# An antibody Fv against a YlxR domain-containing protein

The starting design is an antibody Fv that sits mainly against a helical surface of its target, a YlxR domain-containing protein from Actinomycetes.

Target sequence: MRTCVGCRQCRPAAELVRLVADTGVNPPVVVIDHRKTMSGRGAWLHPDPECLGLAVQRKAFVRAFRIGGLTVDSDLLMREIESVATQRGRHKPATEEQVAEDMSTP

Starting design: VH: QVQLVQSGAEVKKPGSSVKVSCKASGGSFDINYMSWVRQAPGQGLEYLGWILPILDYAKYNEKFKGRVTITADKSTSTAYMELSSLRSEDTAVYYCARLASPYSSDGSFDYWGQGTMVTVSS VL: DVVMTQSPLSLPVTLGQPASISCRSSQSLVYDGGNTTLYWFQQRPGQSPRRLIYKASNRDSGVPDRFSGSGSGTDFTLKISRVEAEDVGVYYCMQWNFFSQTFGQGTKLEIK

All structures here are modelled, and every verdict on binding is a prediction drawn from them, not a measurement. Numbering runs sequentially along each chain, and residues without a VH or VL label belong to the target.

Target P49 is surrounded by VH Y33, VH W50, VH L52 and VL F99. Nearby, VH L55 rests on a largely nonpolar patch formed by target L52, G53, V56, S74 and M78. Several target acids have polar partners: VH Y103 hydrogen-bonds to D48, VH S101 hydrogen-bonds to E50, and VH K59 forms a salt bridge with E82.

## The helical face and the CDR-L1 edge

Round 1 changes Y to T at VH position 57 and S to F at VL position 28, which is predicted to weaken binding. The threonine keeps the contact with M78 and adds a hydrogen bond to D75. Where the serine only grazed K92, the phenylalanine lies against H91 and K92 and makes a backbone hydrogen bond with G89. These added contacts do not explain the decline.

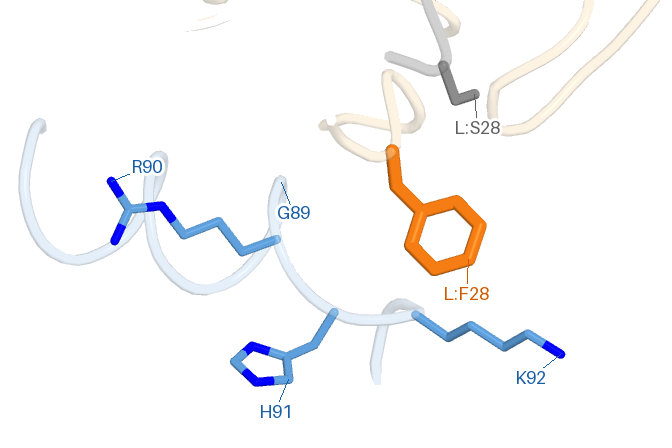
S to F at VL position 28, with the old side chain gray, the new one orange, and target G89, R90, H91 and K92 blue. In every panel, a dashed line is a polar contact in that particular model; the discussion ignores those that don't recur across predictions.

Round 2 pairs Y to W at VH position 33 with D to N at VL position 32. Predicted affinity is about the same, so the start remains the running best. In a shifted pose, the tryptophan keeps P49 but loses E50. The asparagine trades a salt bridge with R88 for a hydrogen bond to the E15 backbone and removes a negative charge near that acid. Gains and losses may cancel.

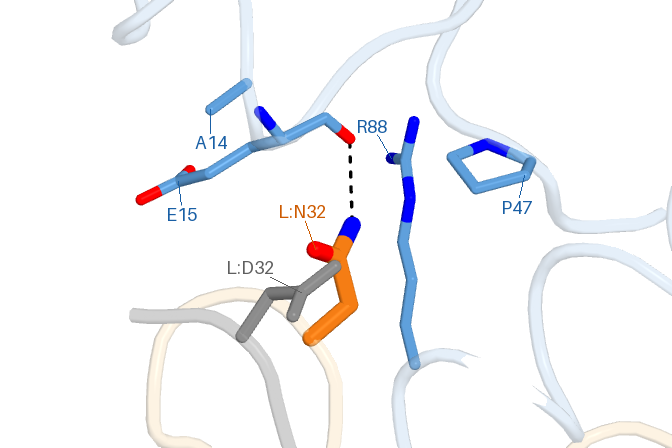
D to N at VL position 32 near target E15 and R88, with the old binder laid onto the new pose.

In round 3, I to L at VH position 31 and L to V at VH position 55 come out behind in the prediction. Both positions lose contact with G53, and the shorter valine also fails to reach target L52. Glycine leaves a helix surface open to close packing, so poorer coverage there is a plausible cost.

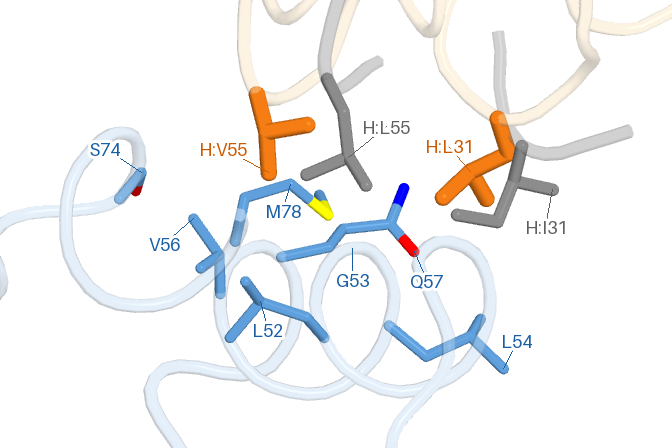
L to V at VH position 55 and I to L at VH position 31, with target L52, G53, L54, V56 and Q57.

Round 4 brings D to N at VH position 30 and I to V at VH position 54, and is expected to help. The aspartate had no stable contact, while the asparagine just brushes Q57. Valine meets G53 and Q57 as isoleucine did. Shedding a negative charge may suit this acidic site, but the contacts give no clear explanation. Both replacements enter the running best.

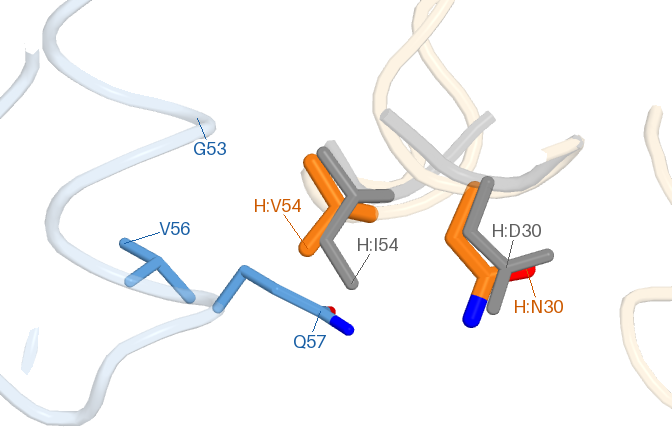
I to V at VH position 54 and D to N at VH position 30, with target G53, V56 and Q57.

## Around target P49 and the adjoining helices

Round 5 makes W to F at VH position 50 and L to Q at VH position 55. Predicted affinity is much lower. The model finds no reliable placement, so there are no new contacts to read. A smaller ring may cover P49 less well, and a polar amide may fit poorly on the patch that leucine occupied.

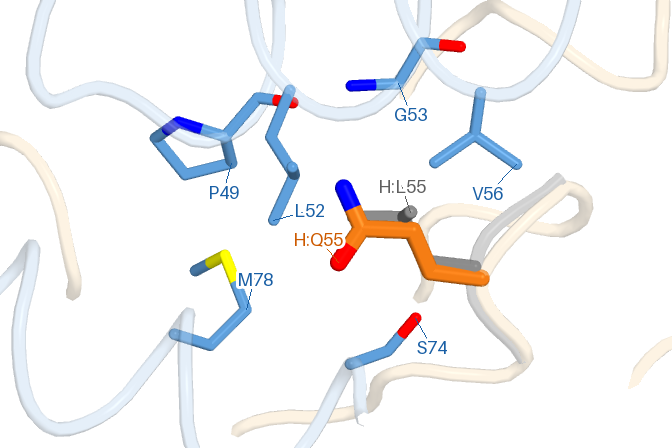
L to Q at VH position 55, laid onto the earlier design's pose beside target L52, V56 and M78.

With Y to F at VH position 33 and S to H at VH position 104, round 6 is predicted to strengthen binding. The pose shifts, and phenylalanine stays against P49 and E50 without tyrosine's hydrogen bond. The serine had no lasting partner, whereas histidine hydrogen-bonds to D48, makes a backbone hydrogen bond to E50, and rests against E50 and C51. These gains plausibly outweigh the lost bond, though neither replacement is tested alone. Both are carried forward.

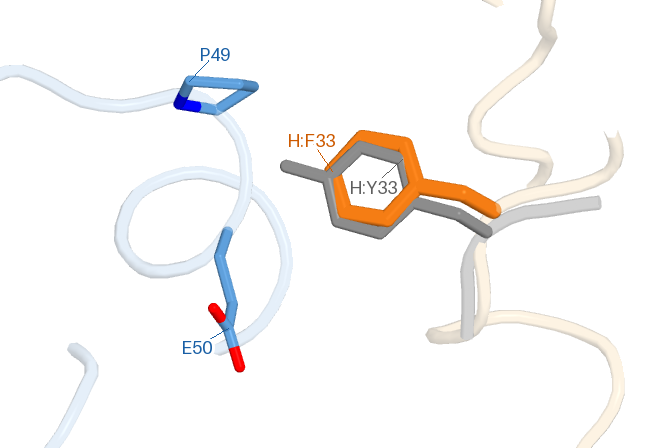
Y to F at VH position 33, with target P49 and E50.

Round 7, Y to F at VH position 57 with S to I at VH position 105, leaves predicted binding essentially unchanged. Either ring lies against D75 and M78, suggesting that the hydroxyl is dispensable. The isoleucine gives up only a glancing contact with E50. Neither replacement is kept.

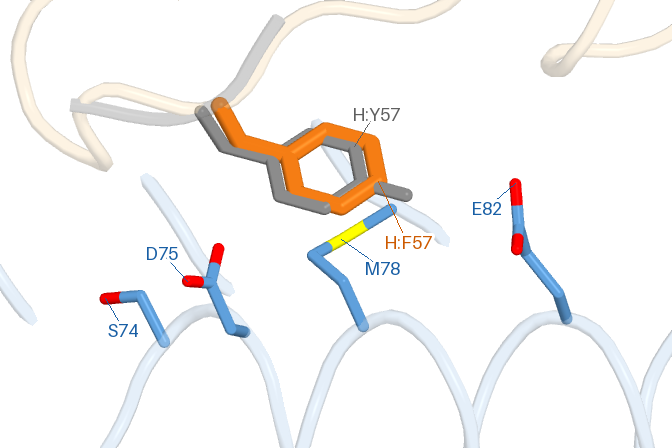
Y to F at VH position 57, with target S74, D75, M78 and E82.

Round 8 combines V to K at VH position 54 with F to T at VL position 98 and is computed to be strongly unfavorable. Lysine keeps Q57 but loses G53. The phenylalanine lay against P49 and A85, while threonine only skims P47, D48 and P49. As the pose moves, VH I31 loses Q57 and VH S101 loses its hydrogen bond to E50, so the loosening appears to spread beyond the replaced residues.

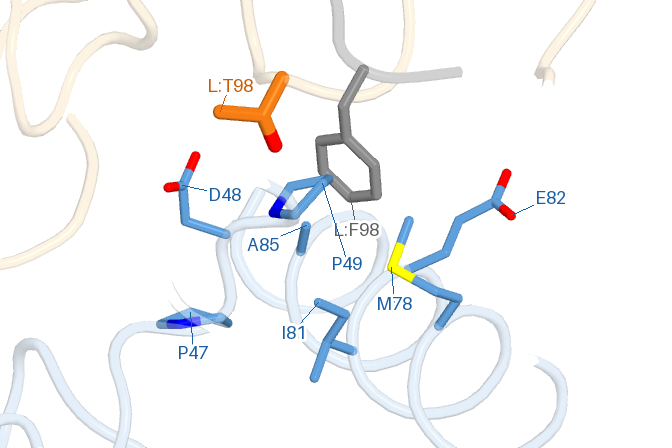
F to T at VL position 98, with target P47, D48, P49 and A85.

In round 9, I to T at VH position 31 and Y to W at VH position 103 come out about level in the prediction. Threonine, branched like isoleucine, preserves the contacts with L54 and Q57. Tryptophan stays on D48 and also reaches P49, with no evident net benefit. The running best stands.

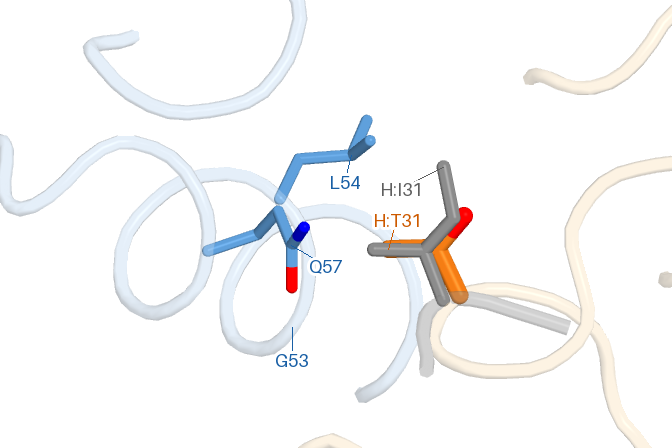
I to T at VH position 31, with target G53, L54 and Q57.

## CDR-H2 and its neighboring loops

Round 10 introduces L to E at VH position 55 and T to V at VL position 102, and is expected to hurt badly. No dependable pose emerges. The threonine had no regular contact with the target, so suspicion falls on the glutamate, whose charge would be costly to bury against target L52, V56 and M78.

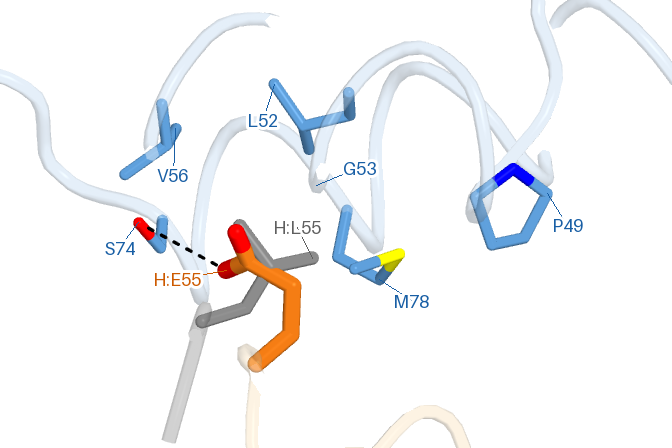
L to E at VH position 55, with target L52, G53, V56 and M78.

Round 11 tries L to D at VH position 55 and Y to T at VH position 103. The pair is predicted to weaken binding greatly, and the complex again cannot be modelled with confidence. Aspartate would put a short, charged side chain on the nonpolar patch, while threonine removes the ring that lay against D48. Either could contribute.

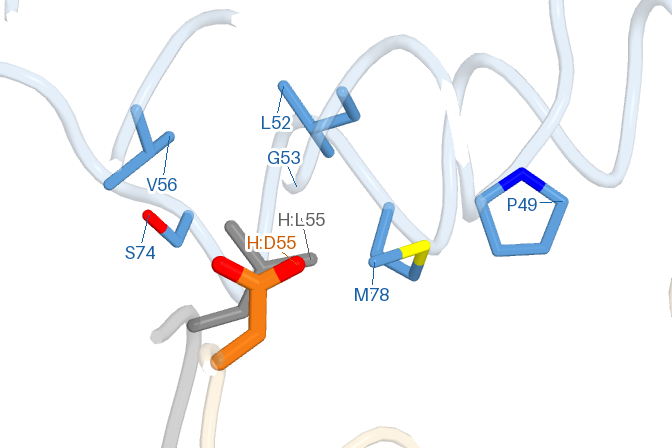
L to D at VH position 55, with target L52, V56, S74 and M78.

For round 12, L to W at VH position 52 and H to G at VH position 104 give far lower predicted affinity. Without a trustworthy pose, any explanation rests on the old contacts. Tryptophan may be too bulky where leucine met P49, and glycine has no side chain to take over histidine's interactions with D48, E50 and C51.

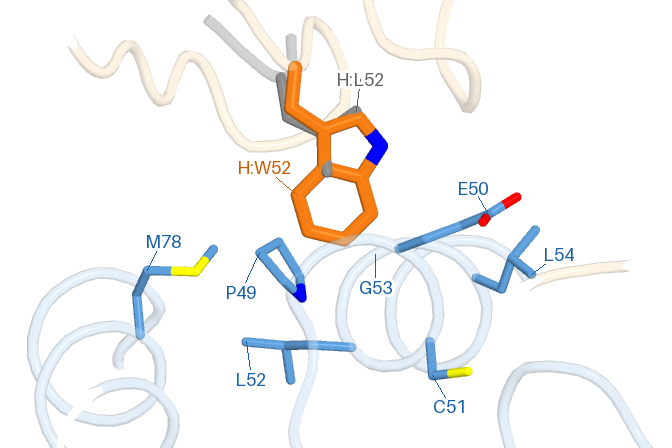
L to W at VH position 52, with target P49, E50, G53 and M78.

Round 13 changes F to S at VH position 33 and S to T at VL position 100, and is computed to be roughly neutral. The new serine exchanges ring packing on P49 and E50 for hydrogen bonds to E50, while the VL position remains disengaged. In the altered pose, VH S101 switches from E50 to D48, VH Y103 reaches E15, and VH L55 loses M78. Polar gains seem to offset lost packing, and the variant is not adopted.

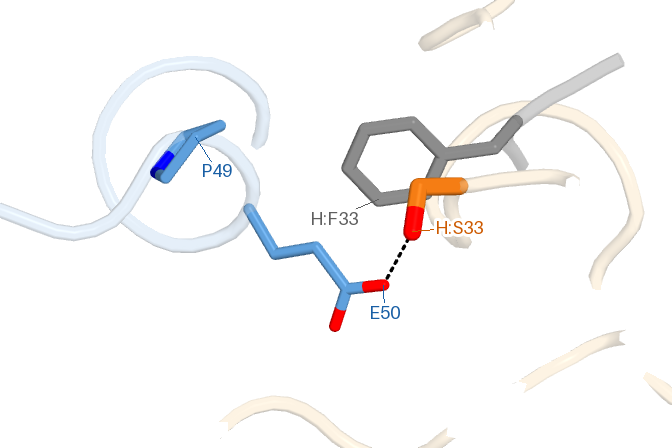
F to S at VH position 33, with target P49 and E50.

In round 14, L to M at VH position 55 and Y to N at VH position 57 come out far behind in the prediction. The pose shifts, yet methionine touches the same residues as leucine, and asparagine keeps M78 while hydrogen-bonding to D75. The contacts alone do not account for the drop. Methionine's flexibility or the loss of the aromatic ring may matter.

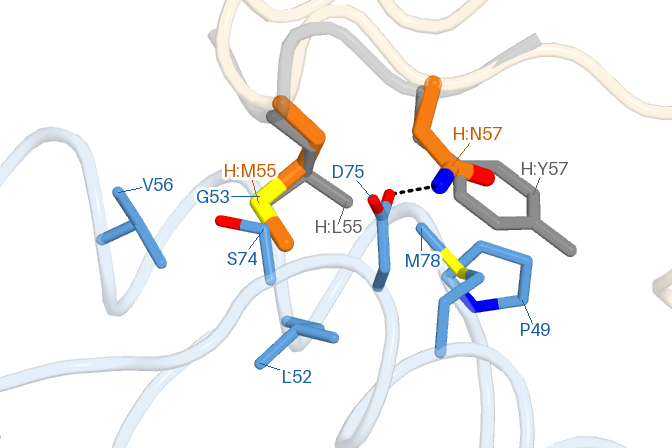
L to M at VH position 55 and Y to N at VH position 57, with target L52, V56, D75 and M78.

## CDR-H1, CDR-H3 and the VL loops

Round 15 joins I to F at VH position 31 with Y to E at VL position 31 and is expected to hurt considerably. The pose changes, and phenylalanine retains Q57 but loses target L54, perhaps because the ring fits poorly against the helix. Glutamate forms a salt bridge with R90, which tyrosine only grazed, but that pairing does not rescue the variant.

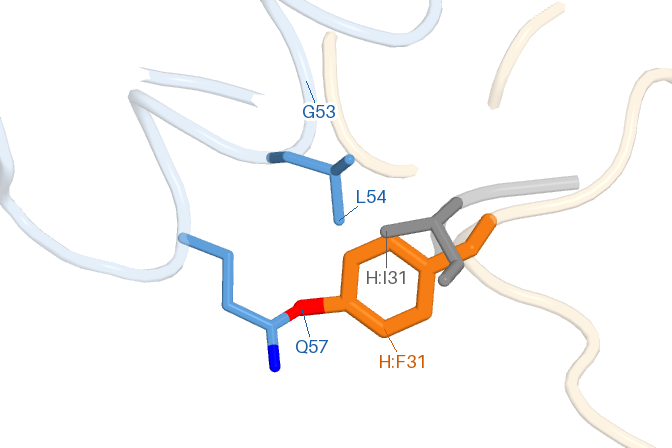
I to F at VH position 31, with target G53, L54 and Q57.

Round 16 makes Y to R at VH position 103 and Q to L at VL position 101, and is computed to be favorable. Where tyrosine rested against D48, arginine forms a salt bridge with it and leans on H46. The pose adjusts, and E50 gains a hydrogen bond from the VH H104 side chain and contact with VL F98. Charge pairing is a likely reason, although VL position 101, with no stable target contact before or after, could act indirectly. Both replacements are kept.

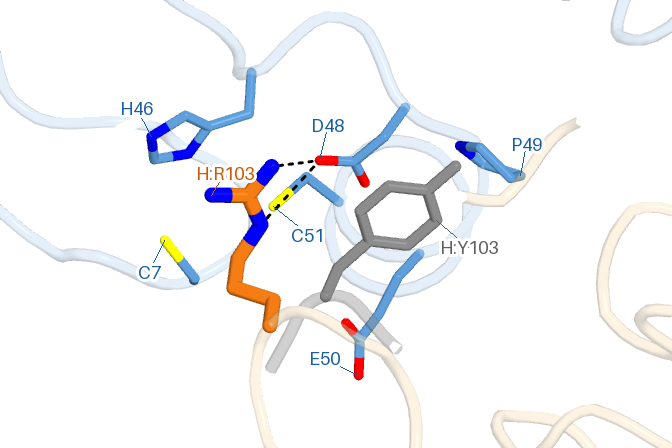
Y to R at VH position 103, with target H46, D48, E50 and C51.

## The interface as a whole

The overall best is the round 16 design, whose predicted affinity is far higher than that of the start. It carries VH N30 and VH V54 from round 4, VH F33 and VH H104 from round 6, and VH R103 and VL L101 from round 16.

Final design: VH: QVQLVQSGAEVKKPGSSVKVSCKASGGSFNINFMSWVRQAPGQGLEYLGWILPVLDYAKYNEKFKGRVTITADKSTSTAYMELSSLRSEDTAVYYCARLASPRHSDGSFDYWGQGTMVTVSS VL: DVVMTQSPLSLPVTLGQPASISCRSSQSLVYDGGNTTLYWFQQRPGQSPRRLIYKASNRDSGVPDRFSGSGSGTDFTLKISRVEAEDVGVYYCMQWNFFSLTFGQGTKLEIK

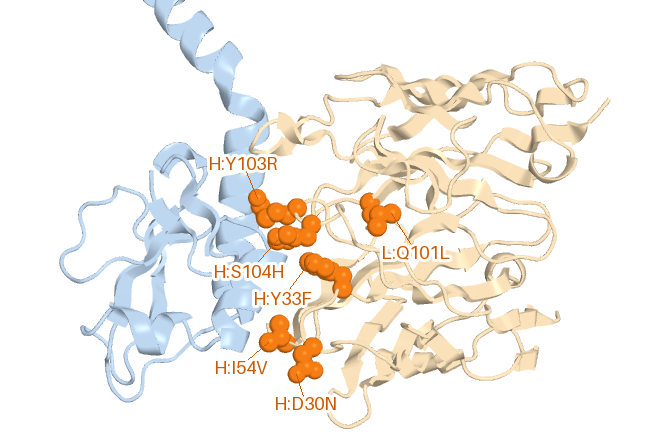
The whole final complex, with the target pale blue, the binder pale orange, and side chains that differ from the start as orange spheres.

Because replacements come in pairs, preferences at single positions are inferences. The predictions favor hydrogen-bond donors and positive charge facing the target's acids: VH R103 at D48, VH H104 and VH S101 at E50, and the unvaried VH K59 at E82. They also favor nonpolar cover around P49 from VH W50, VH L52, VL F98 and the unvaried VL F99.

On the helices, the preferred arrangement is leucine at VH position 55, an aromatic ring at VH position 57 against M78, and compact branched side chains at VH positions 31 and 54. VH position 33 is more tolerant, accepting either a ring or a hydrogen-bonding serine.

The predictions argue most consistently against replacing VH L55, especially with a polar or acidic residue. Less directly, they discourage large rings at VH positions 31 and 52, lysine at VH position 54, and small residues at VH position 57, VH position 104 or VL position 98. Extra contacts with the target's stretch from G89 to K92 bring no net predicted gain in the pairs tried, so close packing and matched polarity at the central site come first.